User: The target is a DUF4248 domain-containing protein from Parabacteroides: MKPTTYSMKELSAMYFPHSSIRSAGVQLKRWFVYNKPLMQALTDAGYYNGQKILTPKQVTLVFDYLGEP

The starting antibody Fv, numbered sequentially along each chain, is: VH: EVQLVESGGGLVQPGGSLRLSCAASGFTFSSYAMSWVRQAPGKGLEWVSLIYRSGDGTYYADSVKGRFTISRDNSKNTLYLQMNSLRAEDTAVYYCARIFIRFFVHRFDVWGQGTLVTVSS VL: DIQMTQSPSSLSASVGDRVTITCQASQDVRTLLNWYQQKPGKAPKLLIYDASKLHTGVPSRFSGSGSGTDFTFTISSLQPEDIATYYCQQTYFTVWTFGQGTKVEIK

Computed backbone of the complex, before any changes:
């Protein structure tokens, strides 16, 4: 439905609600590295290491591959 | 209650075309990725194609790439497979399957009963 | 290109026997490996997902284990209704490959 940007911090908190902000961020980035097909799709959509705010397309890819939190 | 019903199978000559449909009911269709899987008579399962819930991500097995197109109409709760340039080796029962995705894990948790496509002269 | 190889291709066992099927991936697929049961004339049915997790409603005699490239599926005590063909499937790479299947019969 509505295109939504999310920060990496927001997405991390959505997927790992019981972790600290720092731990949640580390875990989400670890999932990106571990899931090579997702990382390739994100990279094709312009994702780069250190990006803080994801575009609506990048957020859609995260939700498609990981499922919605 | 959750059901997937395939239709559109039949006999077709090599080089011909068919469009398969999969009608979904009993769940929120737009929330799931969907797939086609086929099985030639007496043979194993072969994954054919995948479409994510947004419709933006589509993927195909090499054996059908360029000839088959997966699509979906979320307003009609329907999955499609357009099959062009059909060959004898495309003869199979075609299943549609629902894919539940959570935390990167993908599972084909609901399957239709299949529709038979026969490609022969 | 990911190859999924099941062993054995077929087996025959007695009711009550422990049955073991293996699945080998040509590359590391993490734990993203499912097991399906297909009875003659029927659609496949999901039994195990994420290598070892039992799908809802599946009897506990079915189990799975493994990670990376080597996976095992076990029926702890074979029942008459377990006559079927069993398939593994990797879902890590976007070409979601099935193994060739293992036919299980009762002696």
């Amino acid at each position: 439905m509505k295109p939504t940007t999310y920060s990496m911090k927001e997405l991390s908190a959505m997927y790992f609600p019981h972790s600290s902000i720092r731990s949640a961020g580390v875990q989400l980035k670890r999932w990106f590295v571990y899931n090579k097909p997702l990382m390739q799709a994100l990279t094709d959509a312009g994702y780069y290491n250190g990006q803080k705010i994801l575009t609506p397309k990048q957020v859609t890819l995260v939700f498609d591959y990981l499922g919605e939190p | 209650e959750v059901q997937l019903v395939e239709s559109g199978g039949g006999l077709v000559q090599p080089g011909g075309s068919l469009r398969l449909s999969c009608a979904a009911s009993g769940f929120t269709f737009s929330s799931y990725a969907m797939s086609w899987v086929r099985q030639a008579p007496g043979k194993g399962l072969e994954w054919v194609s995948l479409i994510y819930r947004s419709g933006d991500g589509t993927y195909y097995a090499d054996s059908v790439k360029g000839r088959f197109t997966i699509s979906r109409d979320n307003s009609k709760n329907t999955l499609y497979l357009q099959m062009n340039s059909l060959r004898a080796e495309d003869t199979a029962v075609y299943y549609c399957a629902r894919i539940f995705i959570r935390f990167f894990v993908h599972r084909f948790d609901v399957w239709g009963q299949g529709t038979l496509v026969t490609v022969s002269s | 290109d990911i190859q999924m190889t099941q062993s054995p291709s077929s087996l025959s066992a007695s009711v009550g026997d422990r049955v073991t099927i293996t699945c080998q991936a040509s590359q590391d697929v993490r734990t993203l490996l499912n097991w399906y049961q297909q009875k003659p004339g029927k659609a496949p049915k999901l039994l195990i997902y994420d290598a070892s997790k039992l799908h809802t409603g599946v009897p506990s005699r079915f189990s799975g284990s493994g990670s990376g490239t080597d996976f095992t599926f076990t029926i702890s005590s074979l029942q008459p209704e377990d006559i079927a063909t069993y398939y593994c499937q990797q879902t890590y790479f976007t070409v979601w490959t099935f193994g060739q299947g293992t036919k299980v019969e009762i002696k």

Reply: All the structures and outcomes here are computed predictions of the binding interface, not measurements.

User: What does VH R102K do in CDR-H3?

Reply: It is predicted to be tolerated, with no real gain, so the starting Fv remains the working design. Arg102 only grazes the target's Leu66, Glu68 and Pro69, and lysine just brushes Leu66 and Glu68. The pose shifts, but there is apparently little to lose here.

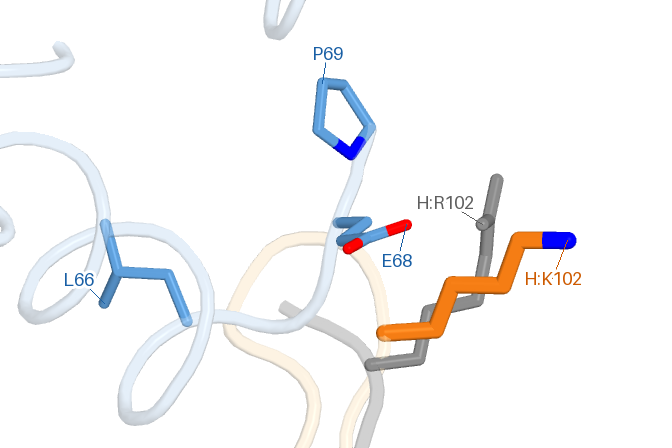
VH R102K is shown with the old side chain in gray, the new one in orange and target Leu66, Glu68 and Pro69 in blue. These views use one predicted model apiece and draw its polar contacts as dashes; only those that persist from model to model count as bonds in the text.

User: What about VH R53L in CDR-H2?

Reply: Computed binding hardly changes, and the substitution is not kept. Arg53 forms salt bridges with the target's Asp64 and Glu68, whereas uncharged leucine simply rests against Asp64. In the shifted pose, VH Tyr52 gains a hydrogen bond to target Asn35, which may help offset the loss.

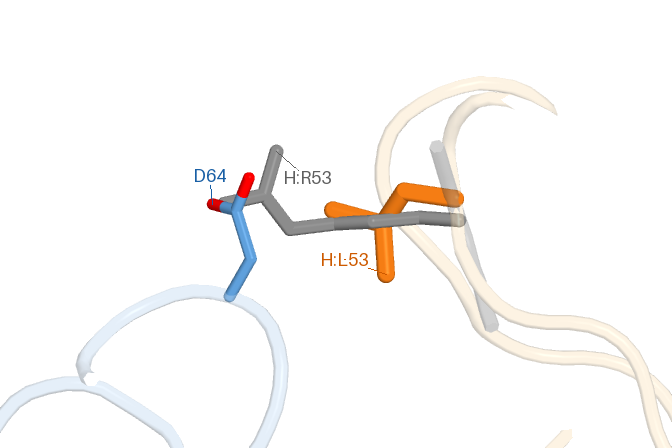
VH R53L is shown near target Asp64, with the old binder laid onto the new pose.

User: And VL Y92G in CDR-L3?

Reply: This is predicted to be harmless but no better, so the working design stays. Tyr92 hydrogen-bonds to the backbone of target Tyr34 and Lys36 and lies against Pro37, while glycine scarcely reaches Tyr34. The binder repositions and VH Tyr59 picks up Pro37, suggesting that Tyr92's contacts are replaceable.

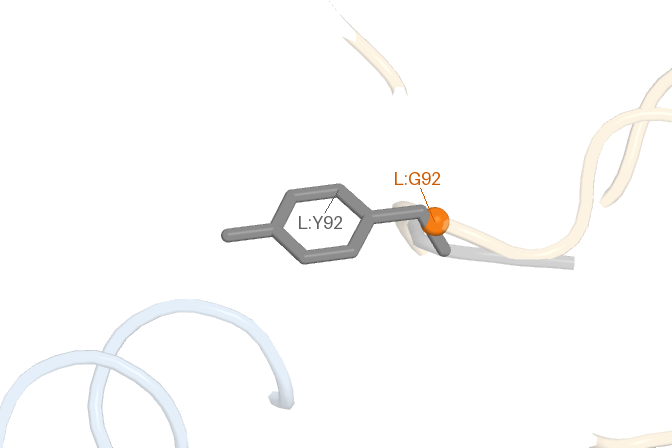
VL Y92G is shown with the old binder laid onto the new pose and no target residue close enough to draw.

User: How does VH Y52I in CDR-H2 fare?

Reply: Computed binding goes down, and Tyr52 stays. The tyrosine sits against the target's Asp64 and Tyr65. With isoleucine the complex cannot be placed reliably, so I can only infer that a branched aliphatic group replaces the flat ring poorly.

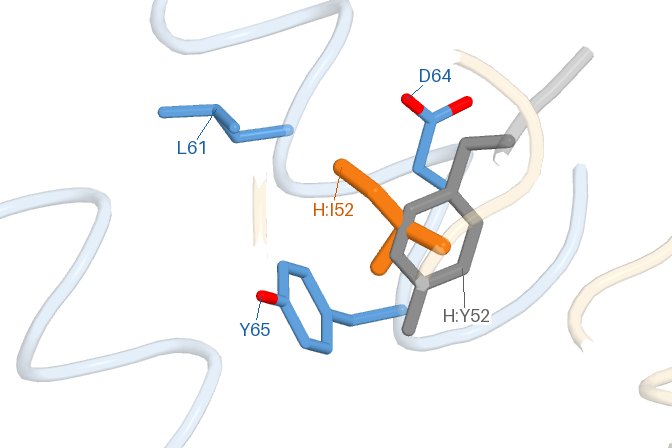
VH Y52I is shown beside target Leu61, Asp64 and Tyr65.

User: What about VH Y52A?

Reply: It is predicted to be damaging and is dropped. Alanine removes the ring that meets target Asp64 and Tyr65, probably leaving too little surface to cover them, though this pose is also uncertain.

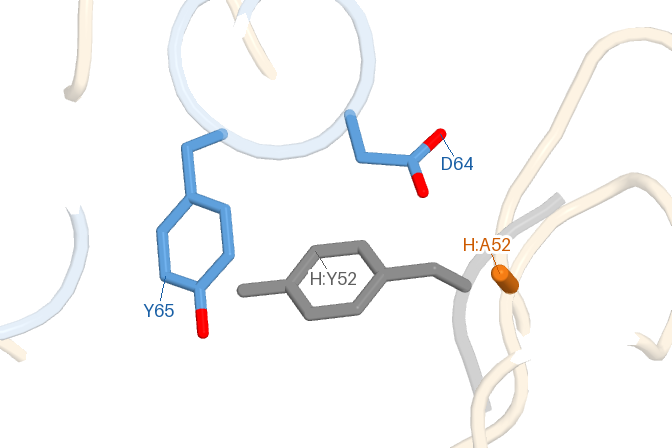
VH Y52A is shown near target Asp64 and Tyr65, with the variant laid onto the earlier design's pose.

User: What happens with VH R102Y?

Reply: The substitution is predicted to be tolerated, without improving the working design. Like arginine, tyrosine only skims target Leu66 and Glu68. As the pose shifts, VH Arg53 loses its salt bridge to target Glu68 and VH Tyr52 gains a hydrogen bond to target Asn35, perhaps an even trade.

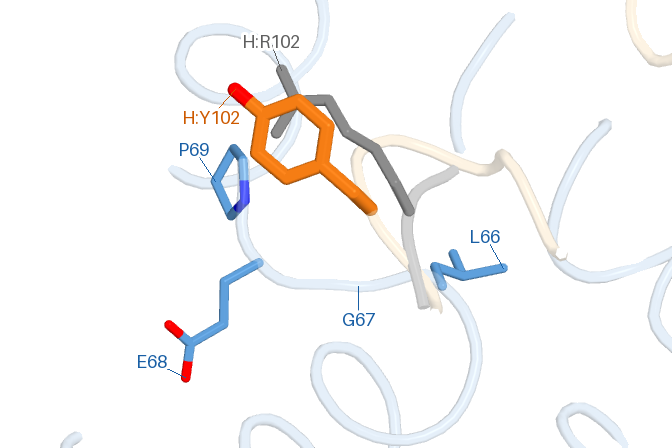
VH R102Y is shown beside target Leu66, Gly67, Glu68 and Pro69.

User: And VH F104V, also in CDR-H3?

Reply: That is predicted to be harmful, so it is set aside. Phe104 leans on the target's Asn35. Valine yields no dependable pose, but a short, branched, nonpolar side chain may be a poor partner for that amide.

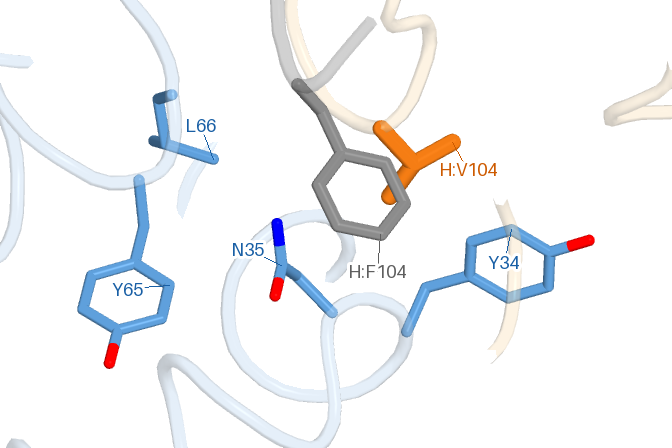
VH F104V is shown with target Tyr34, Asn35, Tyr65 and Leu66.

User: What does VH H106Y do in the same loop?

Reply: Computed binding goes up, and this becomes the working design. His106 hardly reaches target Tyr65, whereas tyrosine hydrogen-bonds to that residue's backbone and to target Asn35. Its longer reach probably brings a polar group within bonding distance. VL Arg30 also no longer sits near the like charge of target Lys36, which may contribute.

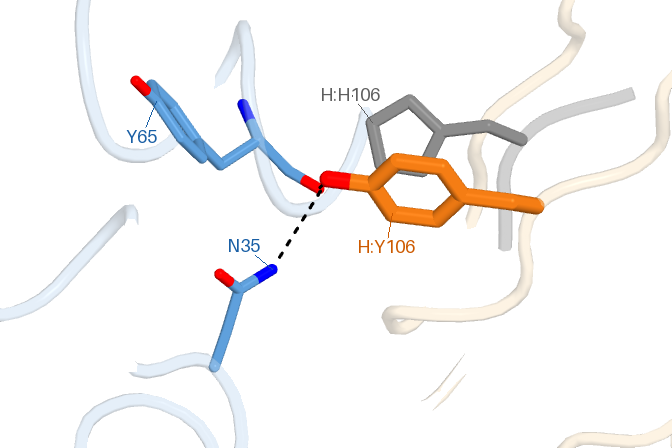
VH H106Y is shown with target Asn35 and Tyr65.

User: Next, VH F103R in CDR-H3?

Reply: It is predicted to be advantageous and is carried forward with H106Y. Phe103 lies against target Tyr15 and Trp31, with a backbone-to-backbone hydrogen bond to Leu66. Arginine preserves all this, adds contact with Pro69, hydrogen-bonds to the Tyr15 backbone and pairs its own backbone with that of Glu68. It seems to suit the site by covering aromatic rings while also donating hydrogen bonds.

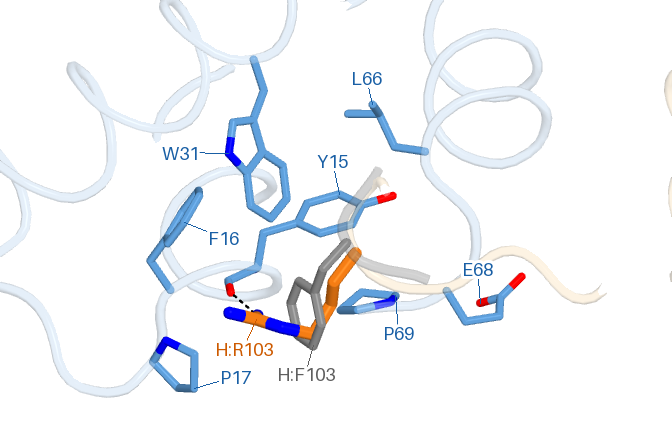
VH F103R is shown among target Tyr15, Phe16, Pro17, Trp31, Leu66, Glu68 and Pro69.

User: How about VH Y52K?

Reply: Computed binding goes down sharply, so it is not kept. Lysine touches target Asp64 and Tyr65 just as tyrosine does, but nearby VH Ser54 loses its hydrogen bond to Asp64. That alone hardly explains so large a drop; a flexible, charged chain may fit less well than a ring.

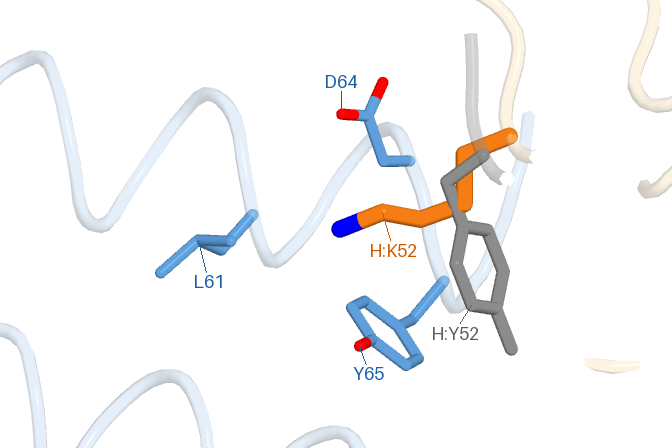
VH Y52K is shown beside target Leu61, Asp64 and Tyr65.

User: What does VH R102Y do in the present working design?

Reply: Here it is predicted to be harmful, and Arg102 stays. The arginine now rests on target Pro69 and hydrogen-bonds to its backbone. Tyrosine gives that up to lie against Glu68, and VH Arg103 loses contact with target Trp31. The earlier tolerance probably reflects how little position 102 was then contributing.

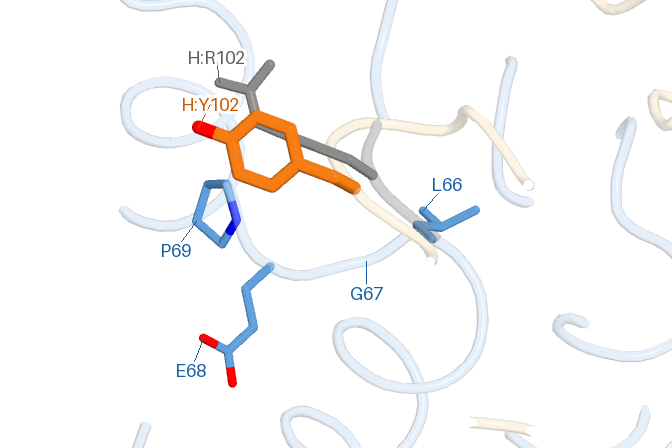
VH R102Y is shown in this background with target Leu66, Gly67, Glu68 and Pro69.

User: And VH Y106P?

Reply: It is predicted to be severely damaging and is discarded. Tyr106 hydrogen-bonds to the backbone of target Tyr65, and proline has no donor to offer. Its ring may also distort the loop, but the resulting pose is too uncertain to tell.

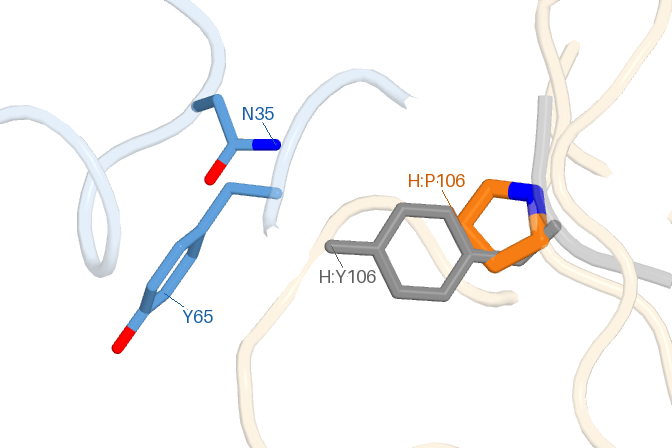
VH Y106P is shown near target Asn35 and Tyr65, with the variant laid onto the earlier design's pose.

User: What about VH R102P?

Reply: Computed binding goes down steeply, leaving the working design unchanged. Proline loses arginine's hold on target Pro69 and only brushes Leu66 and Glu68. VH Ile101 also loses target Leu66, and VH Tyr59 loses target Tyr65. Despite new contacts elsewhere, the rigid backbone may unsettle the whole loop.

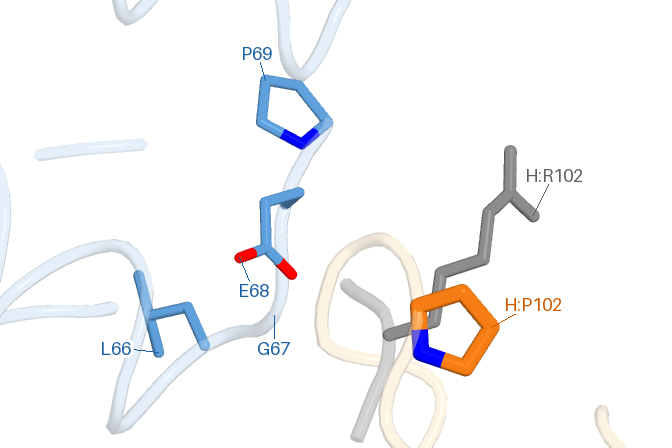
VH R102P is shown beside target Leu66, Gly67, Glu68 and Pro69.

User: How does VH F104N fare?

Reply: It is predicted to be very helpful and joins the working design. In this background Phe104 contacts target Trp31, Tyr34, Asn35 and Leu66. Asparagine keeps the Trp31 and Leu66 contacts and the backbone pairing with Leu66, and it hydrogen-bonds to Asn35. VH Tyr106 regains its own bond to Asn35, and VL Arg30 gains one to target Tyr34. Taken with the valine result, this suggests that polar pairing matters more than simply being smaller.

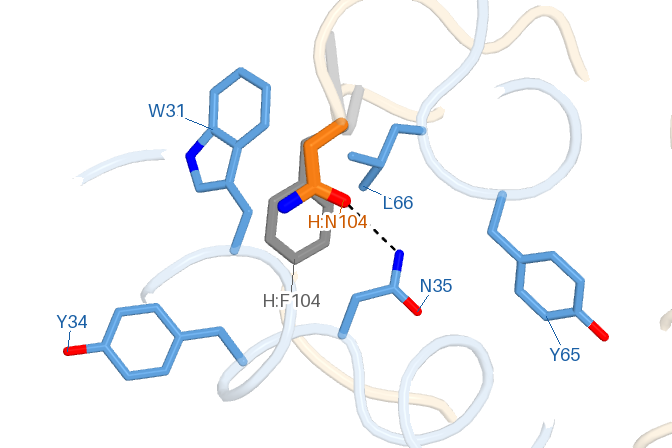
VH F104N is shown among target Trp31, Tyr34, Asn35, Tyr65 and Leu66.

User: And VH Y52R?

Reply: This is predicted to be highly damaging, so Tyr52 remains. Tyrosine now rests on target Tyr65. Arginine keeps that contact and adds a salt bridge and a hydrogen bond to Asp64, the latter through the target's backbone. However, VH Ile101 and Arg103 lose their hydrogen bonds to the backbones of target Glu68 and Tyr15, respectively. The local gain seems to cost CDR-H3 its fit.

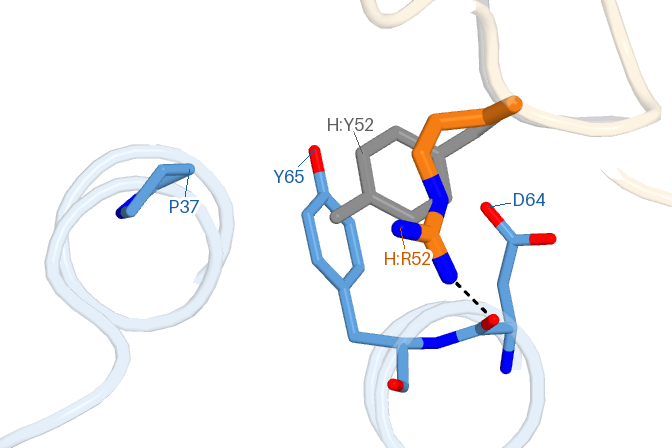
VH Y52R is shown with target Pro37, Asp64 and Tyr65.

User: Which design is best overall?

Reply: The one carrying VH H106Y, F103R and F104N has a confidently modelled interface and far better computed binding than the start: VH: EVQLVESGGGLVQPGGSLRLSCAASGFTFSSYAMSWVRQAPGKGLEWVSLIYRSGDGTYYADSVKGRFTISRDNSKNTLYLQMNSLRAEDTAVYYCARIFIRRNVYRFDVWGQGTLVTVSS VL: DIQMTQSPSSLSASVGDRVTITCQASQDVRTLLNWYQQKPGKAPKLLIYDASKLHTGVPSRFSGSGSGTDFTFTISSLQPEDIATYYCQQTYFTVWTFGQGTKVEIK

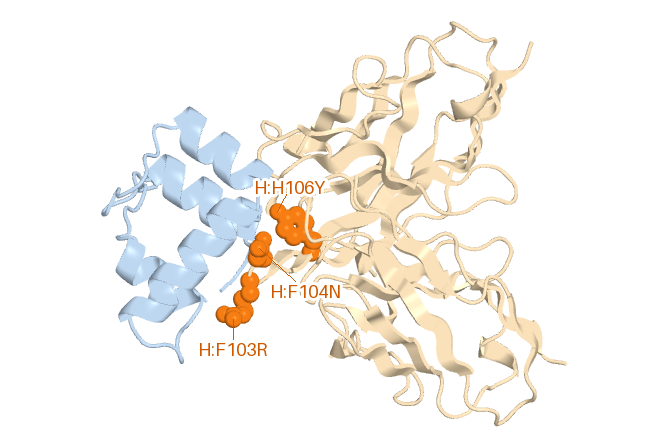
The final complex is shown with the target in pale blue, the binder in pale orange and the changed side chains as orange spheres.

User: What does this target want from a binder?

Reply: The predictions favor a CDR-H3 whose backbone pairs with target Leu66 and Glu68 through VH Ile101, Arg103 and Asn104, with side chains that combine close contact and hydrogen bonding. VH 103 suits a long donor that covers target Tyr15 and Trp31, VH 104 a small amide facing Asn35, and VH 106 a tyrosine reaching Asn35 and the Tyr65 backbone. With Arg103 and Tyr106 in place, arginine is also preferred at VH 102, beside target Pro69.

In CDR-H2, the predictions favor tyrosine at VH 52, against target Tyr65, over every small, branched or positively charged replacement tried. VH 53 and VL 92 look more forgiving, at least in the starting design. The changes to avoid are proline at VH 102 or 106, valine at VH 104, and adding a salt bridge at the expense of CDR-H3's hydrogen bonds to the target backbone.